Researcher: The binder covers a patch of loops and strand edges, with an exposed tryptophan at its centre, acidic spots to one side and an arginine on another. The target is a glyoxalase-like domain-containing protein from Actinomycetes, and the binder is a nanobody. Both are numbered sequentially along the chain shown.
Target: MATRLVQVNMKARNDSALGRFWAEALGWGMDSEGPGVTNLEPVGFTYPDPAAVCIDIIARPEAKTVKNRVHLDLATTSTAHQAELVARLRKLGATLADVGQGDVPWRVMADPEGNEFCLLAPR
Starting nanobody: EVQLVESGGGLVQAGGSLRLFCAASGFTFNFLIQAWLRQAPGKRREWVALIYKDGVLSYADSVKDRFTISRDNAKNTVSLQMNSLKPEDTAIYFCARFPTRRDALWGQGTQVTVSS

Predicted starting complex, target first:
Amino acid sequence: MATRLVQVNMKARNDSALGRFWAEALGWGMDSEGPGVTNLEPVGFTYPDPAAVCIDIIARPEAKTVKNRVHLDLATTSTAHQAELVARLRKLGATLADVGQGDVPWRVMADPEGNEFCLLAPR
Amino acid sequence: EVQLVESGGGLVQAGGSLRLFCAASGFTFNFLIQAWLRQAPGKRREWVALIYKDGVLSYADSVKDRFTISRDNAKNTVSLQMNSLKPEDTAIYFCARFPTRRDALWGQGTQVTVSS
Repeated sequence: MATRLVQVNMKARNDSALGRFWAEALGWGMDSEGPGVTNLEPVGFTYPDPAAVCIDIIARPEAKTVKNRVHLDLATTSTAHQAELVARLRKLGATLADVGQGDVPWRVMADPEGNEFCLLAPR
Repeated sequence: EVQLVESGGGLVQAGGSLRLFCAASGFTFNFLIQAWLRQAPGKRREWVALIYKDGVLSYADSVKDRFTISRDNAKNTVSLQMNSLKPEDTAIYFCARFPTRRDALWGQGTQVTVSS
């Protein structure tokens, strides 16, 4: 019997705003269990789901001052999906990063709280 | 410290073949992606071929079915077999190693020139 990853917790100064961002990025539902907590779950999710992971975003006053040591990679279904999602997430406050990678099939981005992540093209 | 050195470039007639090699010196073990990219005069450096740590291969549409990326872990090398070369394949070819998608180590490049 193997250990399972069931939930990832993220800190944010504005948990609901970051929640809206990640709900859009993942195509997930958004809810709240109480003040300062925003819950993100895939459609049809029941905690703890045997096959899926959820995200909680928890309000904290601390700003991000260094690069995250954990980095999320999001798969997309096509290059068109990737391009459309990049455009949508930039309207929600994401930024593209050029860290010397060249013109590669993935996009390095930061969310509105400065958390780094990648949008992948299909392999 | 890891250094990447490309070799095998040169002048070739259209329709010909070349094989590029990328040797890594120093201890290397944590590369997510090993890659070949190219930069034609006046253009941005663009990816050509990738090999992921798990062995999955990916090719840019412009080179699919003509180029083959491979690696030899015992020799710590990555190679690019280029067949059916076209003048538009003329570029400086760079090998790269990506420990993460946000970090890249680059070779200095090798010139490939395809004459018509």
How does the nanobody sit on that patch?

Modeller: Its CDR3 does much of the work. Binder F98 lies against target Q101, V104 and W106, R101 pairs with target D73, and R102 reaches target H71 and E116. CDR2 covers target P105 and R123, CDR1 adds I33 against target W106, and framework residues R45 and W47 bond backbone to backbone with target D103. All of this is computed: the structures are modelled, and the binding outcomes come from a model's interface score, not from any experiment.

Researcher: The first candidate is L50F/Y52S/V56K/R102Y. L50 touches target P105, Y52 and V56 lie on target R123, and R102 hydrogen-bonds to H71, packs on H71 and V108, and pairs with E116. Up, down or flat?

Modeller: Down, and by a large margin in the predictions. The model finds no reliable placement for the new side chains, so their contacts can't be read. One plausible problem is V56K, which brings a positive charge towards target R123. The starting sequence stays as the working design.

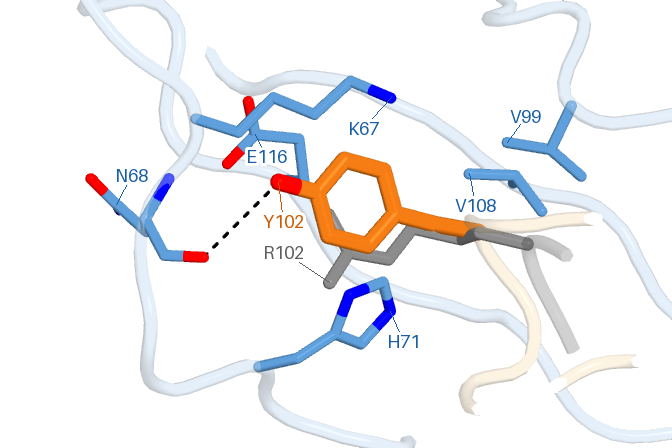
R102Y near target H71, V108 and E116, with the old side chain gray, the new one orange and the target's residues blue. In every panel, a dashed line is a polar contact in that particular model; the text follows the consensus of the predictions, so the two can differ.

Researcher: Next is F98V/R101K/R102M/A104K. F98 covers target Q101, V104 and W106. R101 pairs with D73, bonds through its backbone to W106, and packs on W106, C118 and L120. R102 has the contacts just described, and A104 only grazes G100. Does this give better affinity than the working design?

Modeller: No, much poorer predicted affinity. Again the pose is too uncertain to assign new contacts. F98V gives up an aromatic ring beside target W106, which may contribute, but four mutations moved together. The working design is unchanged.

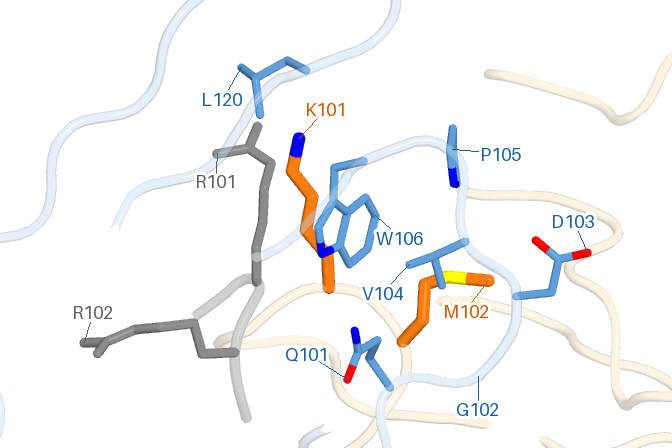
R101K and R102M, laid onto the earlier design's pose, near target W106 and L120.

Researcher: Now R102P alone, which removes the arginine that reaches target H71, V108 and E116. Can I order it without worrying about losing binding?

Modeller: Yes, binding is predicted to improve. P102 still packs on target H71 and V108, but the hydrogen bond to H71 and the salt bridge with E116 are gone. Perhaps those polar contacts never repaid the cost of burying a charged side chain. With a single mutation, the gain belongs to R102P, and it joins the working design.

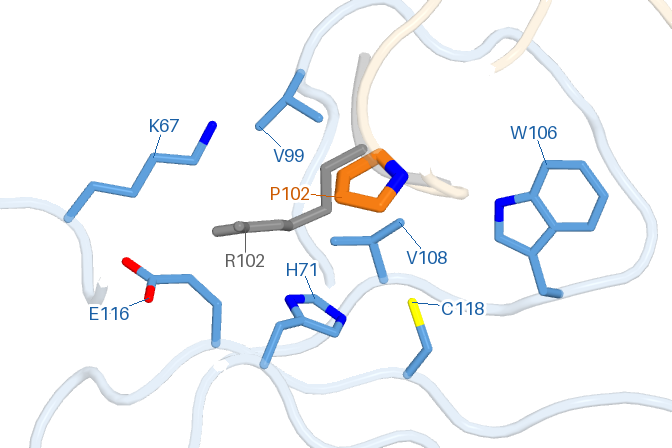
R102P beside target H71 and V108.

Researcher: The fourth candidate is I33V/Y52F/D54T/P102R. I33 packs on target W106, Y52 on R123, D54 forms a salt bridge with R123, and P102 rests on H71 and V108. If adopted, is it worth keeping?

Modeller: No, predicted binding declines sharply with it. No dependable pose emerges. D54T removes the negative charge that faces target R123, a likely cost, though the returning arginine at 102 and the other two changes can't be separated from it. P102 and the rest of the working design stay.

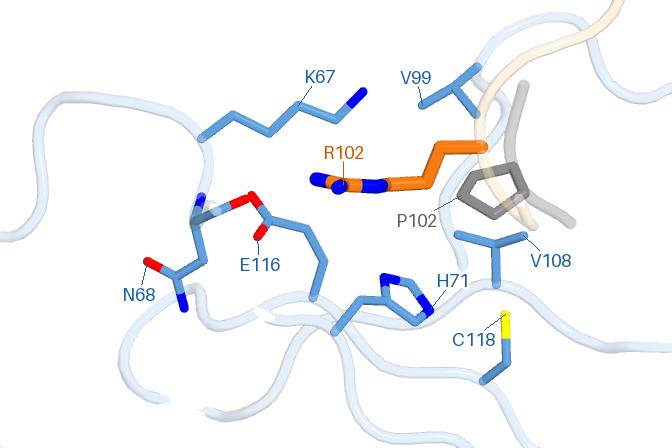
P102R, laid onto the earlier design's pose, near target H71, V108 and E116.

Researcher: Then I33V/D54E/V56I/F98Y. I33 sits on target W106, D54 pairs with R123, V56 packs on R123, and F98 covers Q101, V104 and W106. Tighter or looser?

Modeller: Much looser, by prediction. Every swap is chemically mild, D54E even keeps its charge, and the model still can't place the new side chains with confidence. The contacts don't explain the size of the drop or say which mutation drives it. Nothing is carried forward.

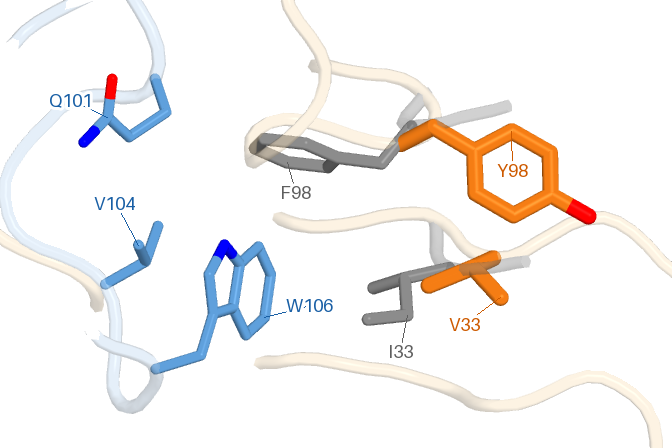
F98Y and I33V, laid onto the earlier design's pose, around target W106.

Researcher: Next, P99L/R101Y. P99 has no steady target contact. R101 pairs with target D73, bonds through its backbone to W106, and packs on W106 and L120. Does it help, hurt or do neither?

Modeller: It helps, according to the predictions. Y101 loses the salt bridge but keeps the backbone hydrogen bond to target W106, and its side chain packs on D73, W106, C118 and L120. An aromatic ring probably suits this mostly nonpolar pocket. L99 still has no steady contact, and its share of the gain is unknown. Both mutations enter the working design.

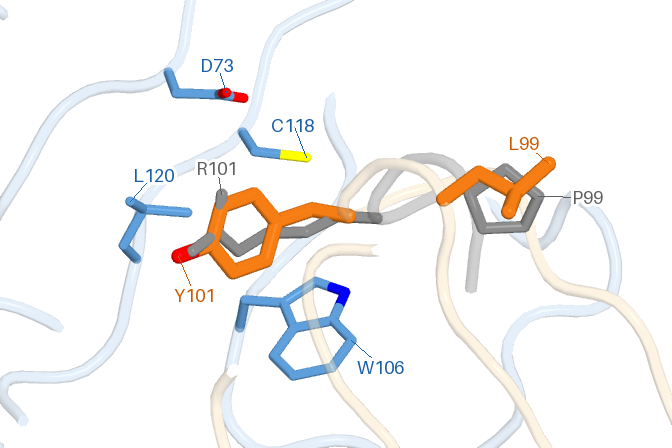
R101Y and P99L near target D73, W106, C118 and L120.

Researcher: I33V/Y101R puts the arginine back. I33 packs on target W106, and Y101 has the contacts you just listed. Up, down or flat?

Modeller: Down, with a large predicted loss. R101 regains its salt bridge with target D73 and keeps the backbone bond to W106, but no longer packs on C118. V33 still touches W106. Binder R45 gains a hydrogen bond to the backbone of target G100, while F98 loses V104. The recovered charge pairing apparently doesn't make up for the lost tyrosine, though I33V may share the blame. Y101 and I33 stay.

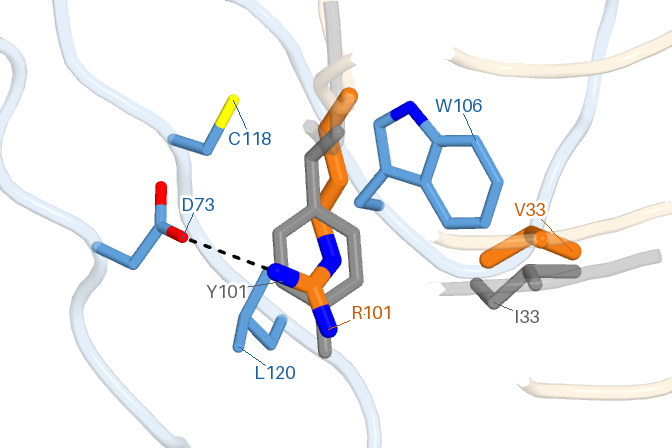
Y101R and I33V near target D73, W106, C118 and L120.

Researcher: Now Q34M/V56F/F98Y/P102A. Q34 has no steady target contact, V56 packs on target R123, F98 on Q101, V104 and W106, and P102 on H71 and V108. Is the affinity better than the working design's?

Modeller: Yes, better predicted affinity. Y98 hydrogen-bonds to the backbone of target Q101 and packs on Q101 and W106. F56 stays on R123, and A102 keeps only V108. Elsewhere, binder L50 now reaches target W106, and binder W106 reaches target G102. Tyrosine's polar group may be useful at 98, but four mutations share the credit. All four are carried forward.

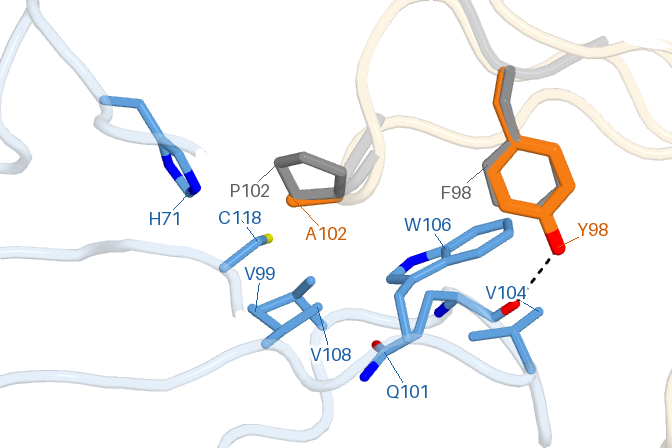
F98Y and P102A near target Q101, W106 and V108.

Researcher: I33V/L50R/Y52F/F56M is next. I33 packs on target W106, L50 on P105 and W106, and both Y52 and F56 on R123. Can I order it without worrying about losing binding?

Modeller: No, binding likely drops a long way. The new side chains have no trustworthy placement. L50R puts a charge where a greasy side chain had faced target P105 and W106, a likely problem, but not one this group isolates. The working design holds.

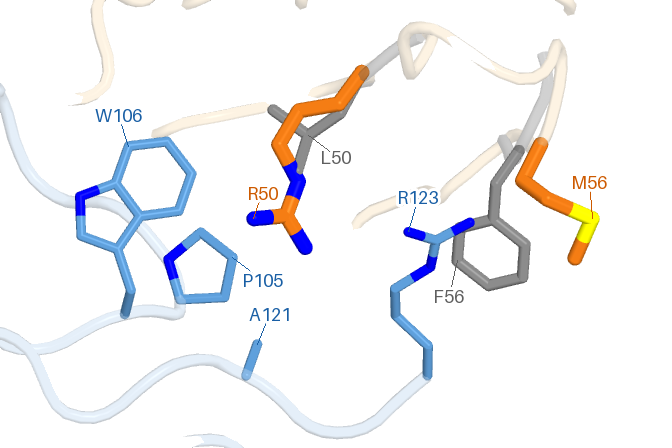
L50R and F56M, laid onto the earlier design's pose, near target P105, W106 and R123.

Researcher: What about Y52Q/D54Q/Y98L/Y101L? Y52 packs on target R123 and D54 pairs with it. Y98 bonds to the Q101 backbone and packs on Q101 and W106, while Y101 packs on D73, W106, C118 and L120 and bonds through its backbone to W106. Worth keeping?

Modeller: No, predicted binding falls heavily. No firm pose is available. Three aromatic rings and one negative charge go at once, so a loss is unsurprising, but it can't be divided among them. None of the four is kept.

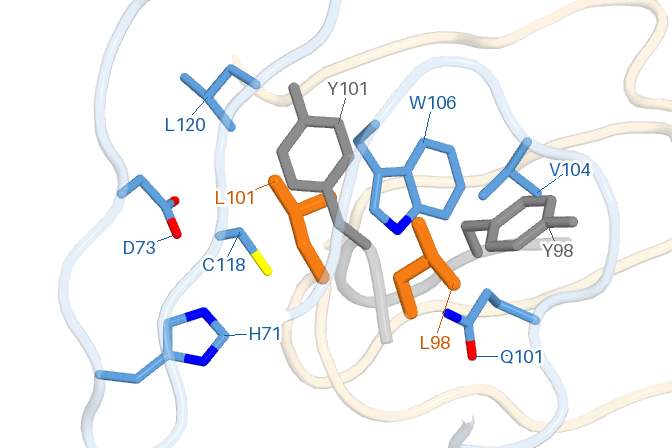
Y101L and Y98L near target D73, Q101, W106 and L120.

Researcher: N30S/F56V/A102L/D103Y, then. F56 packs on target R123 and A102 on V108, while N30 and binder D103 have no steady target contact. Tighter or looser?

Modeller: Much looser, as modelled. L102 gains target H71 while keeping V108, but V56 only grazes R123. S30 and Y103 still make no steady contact. The smaller side chain at 56 may cost more than the leucine adds. The working design stays put.

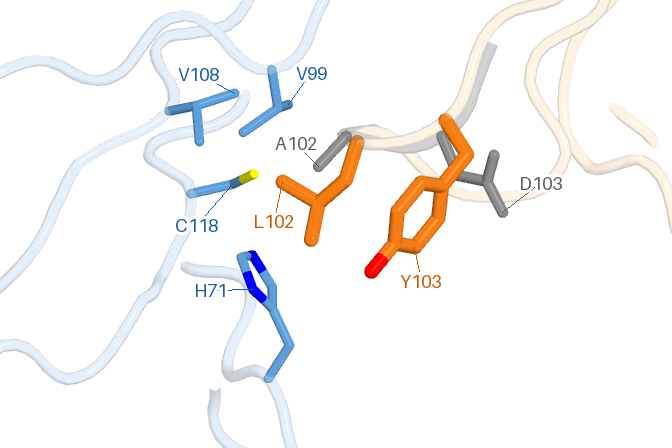
A102L and D103Y near target H71, V99 and V108.

Researcher: Y98T/Y101H changes both CDR3 tyrosines, the one bonded to the target Q101 backbone and the one packed among D73, W106, C118 and L120. How does it rate?

Modeller: It hurts, with a large predicted drop and no settled pose for either side chain. Both replacements are smaller than tyrosine and probably fill less of the space around target W106. Which matters more is unknown, and both tyrosines remain.

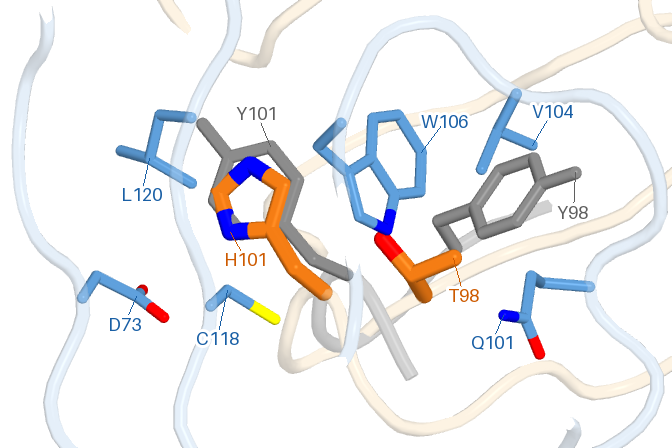
Y101H and Y98T near target D73, Q101, W106 and L120.

Researcher: L50M/A102W enlarges a side chain that touches only target V108 and alters the one on P105 and W106. Up, down or flat?

Modeller: Flat, by prediction. M50 adds target V104 to its contacts, and W102 hydrogen-bonds to H71 and packs on H71 and V108. Meanwhile Y52 loses R123, and binder W106 loses target G102. Gains and losses may simply cancel. With no advantage, the pair isn't adopted.

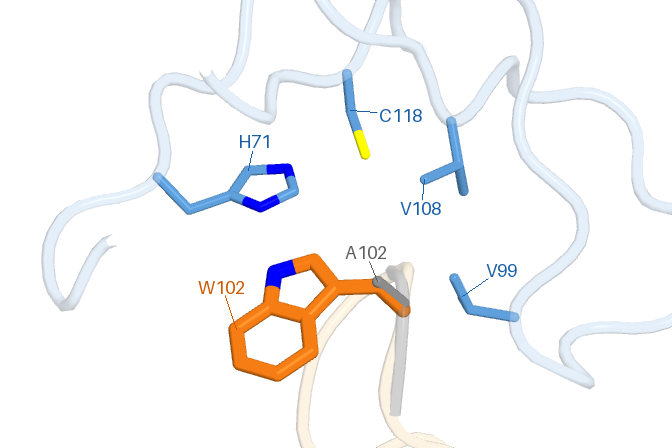
A102W near target H71, V99 and V108.

Researcher: Y52K is a single mutation, replacing a tyrosine that packs on target R123. Better affinity than the working design?

Modeller: No, far poorer predicted affinity. K52 places a positive charge close to the positive R123, and L50 also loses its contact with target W106. Repulsion between like charges is the likely reason. Y52 stays.

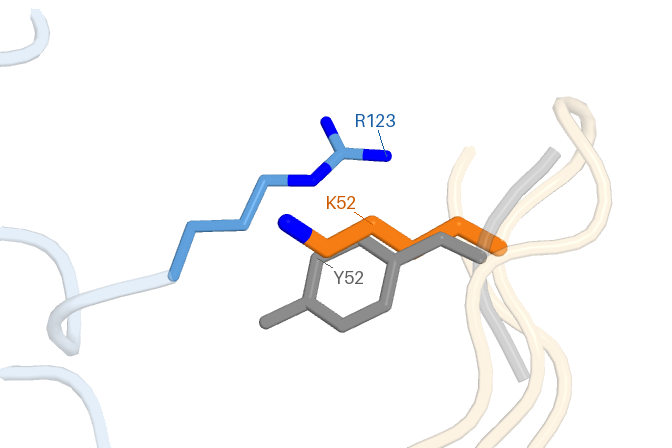
Y52K beside target R123.

Researcher: D54F/Y98W swaps the aspartate paired with target R123, and the tyrosine on Q101 and W106, for larger aromatics. Can I order it safely?

Modeller: No, binding is expected to drop substantially. The pose is unresolved. D54F discards the negative charge opposite R123, a probable cost, but Y98W isn't tested separately. D54 and Y98 are retained.

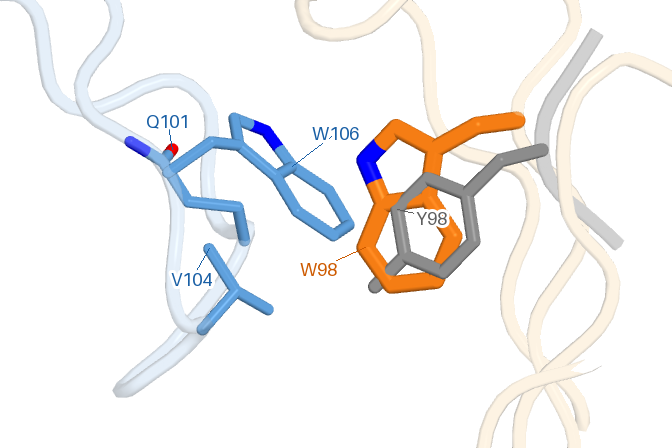
Y98W near target Q101, V104 and W106.

Researcher: L50Y/Y52S touches CDR2 again: L50 lies on target P105 and W106, Y52 on R123. Worth keeping if adopted?

Modeller: No, predicted binding declines badly. Y50 keeps W106 but loses P105, and S52 makes only passing contact with R123. Serine is probably too small to replace tyrosine there, though the two effects are tangled. The working design is unchanged.

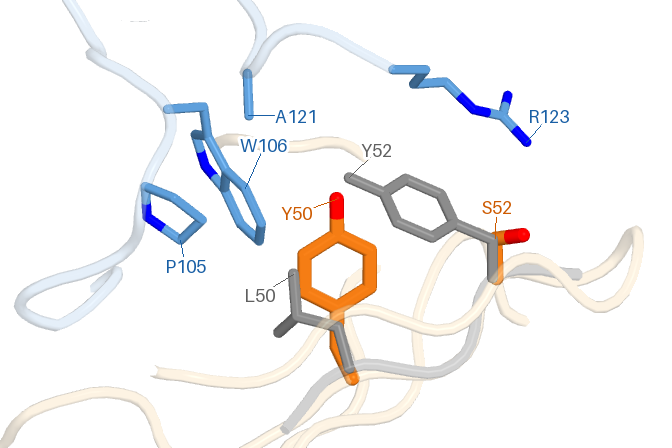
L50Y and Y52S near target P105, W106 and R123.

Researcher: F56V/L57I/A102L/D103Y, now. F56 packs on target R123 and A102 on V108; L57 and binder D103 have no steady target contact. Tighter or looser?

Modeller: Looser, a plain predicted loss. V56 holds on to R123, and L102 packs on H71, V99 and V108. I57 and Y103 add no steady contact. But L50 loses target W106, and binder W106 loses target Q101 and G102. Those losses elsewhere may outweigh the leucine's gains. Nothing is adopted.

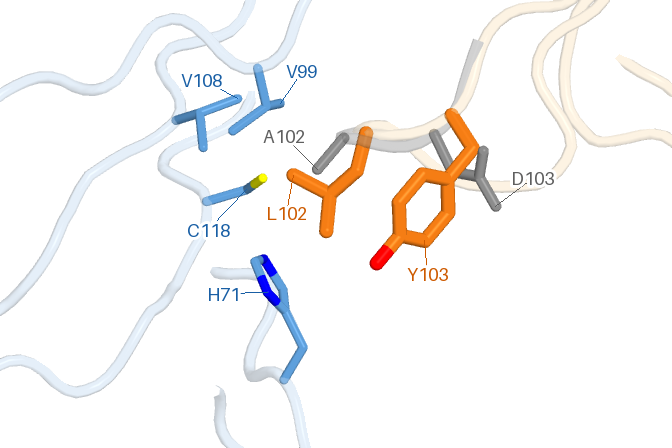
A102L and D103Y near target H71, V99 and V108.

Researcher: L50V is a lone, conservative change to the leucine on target P105 and W106. Helps, hurts or neutral?

Modeller: It hurts, and the predicted loss is large. V50 keeps both contacts, and binder W47 gains target D103, but I33 loses W106 and Y52 loses R123. Valine's shorter side chain may support its neighbours less well. L50 stays.

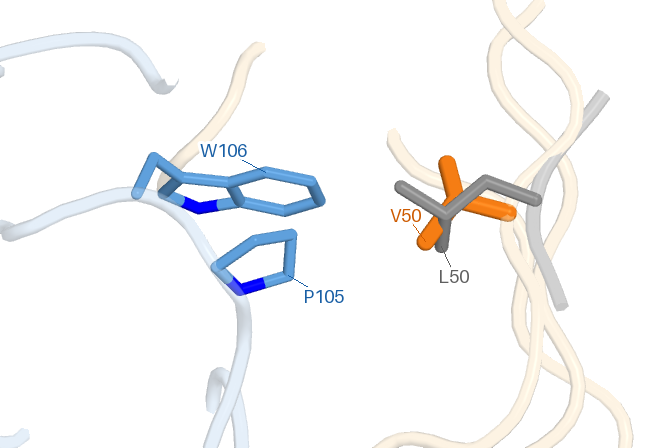
L50V against target P105 and W106.

Researcher: And F56R/A102L, where F56 packs on target R123 and A102 on V108. Up, down or flat?

Modeller: Down, a plain predicted loss. R56 still packs on R123 but brings a like charge close to it. L102 reaches H71, V99 and V108, while L50 loses W106 and Y52 loses R123. Charge repulsion at 56 is the likelier culprit, without proof from this pair. The working design stands.

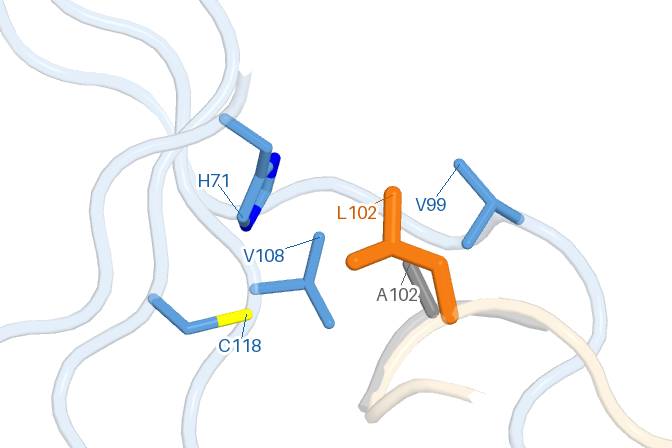
A102L near target H71, V99 and V108.

Researcher: So which design is the overall best?

Modeller: The one carrying Q34M/V56F/F98Y/P99L/R101Y/R102A relative to the start, and it is predicted to bind far better than the start.
Final design: EVQLVESGGGLVQAGGSLRLFCAASGFTFNFLIMAWLRQAPGKRREWVALIYKDGFLSYADSVKDRFTISRDNAKNTVSLQMNSLKPEDTAIYFCARYLTYADALWGQGTQVTVSS

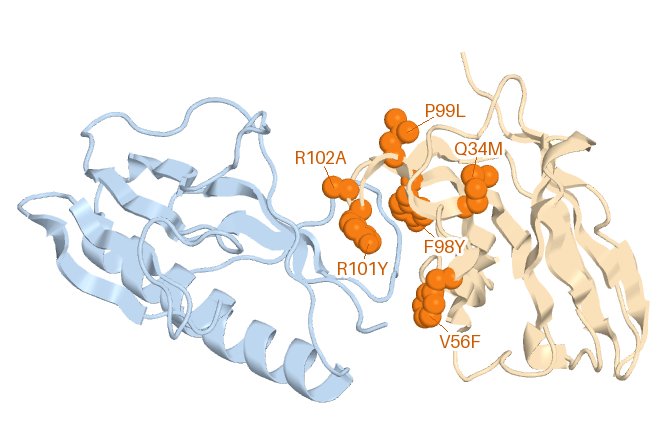
The whole final complex, target pale blue and binder pale orange, with the side chains that differ from the start as orange spheres.

Researcher: What does this target want from a binder?

Modeller: Around target R123, the predictions favor aromatic side chains at 52 and 56 and a negative charge at 54. Y52K fails on its own, so keep positive charge away from there. F56 arrived in a successful group, and every group that altered D54 lost, but neither position was isolated.

Facing target P105 and W106, keep L50. Valine alone is predicted to be costly; methionine was tolerated, but only alongside A102W. I33 also belongs on W106, and each group containing I33V did worse, always with other changes present.

In CDR3, tyrosine looks best at 98, for the Q101 backbone and W106, and at 101, for the pocket of D73, W106, C118 and L120. The evidence is shared: F98Y also appeared in a losing group, and R101Y came with P99L. At 102, removing arginine helps by itself. Small residues do well there, and extra contacts from leucine or tryptophan brought no predicted gain.

Finally, binder R45 and W47 on target D103, and binder W106 on target G100 and Q101, were never varied, so preserving them is the cautious choice. The broader lesson is that more contacts don't guarantee a better prediction: a new side chain has to suit its surroundings without disturbing its neighbours.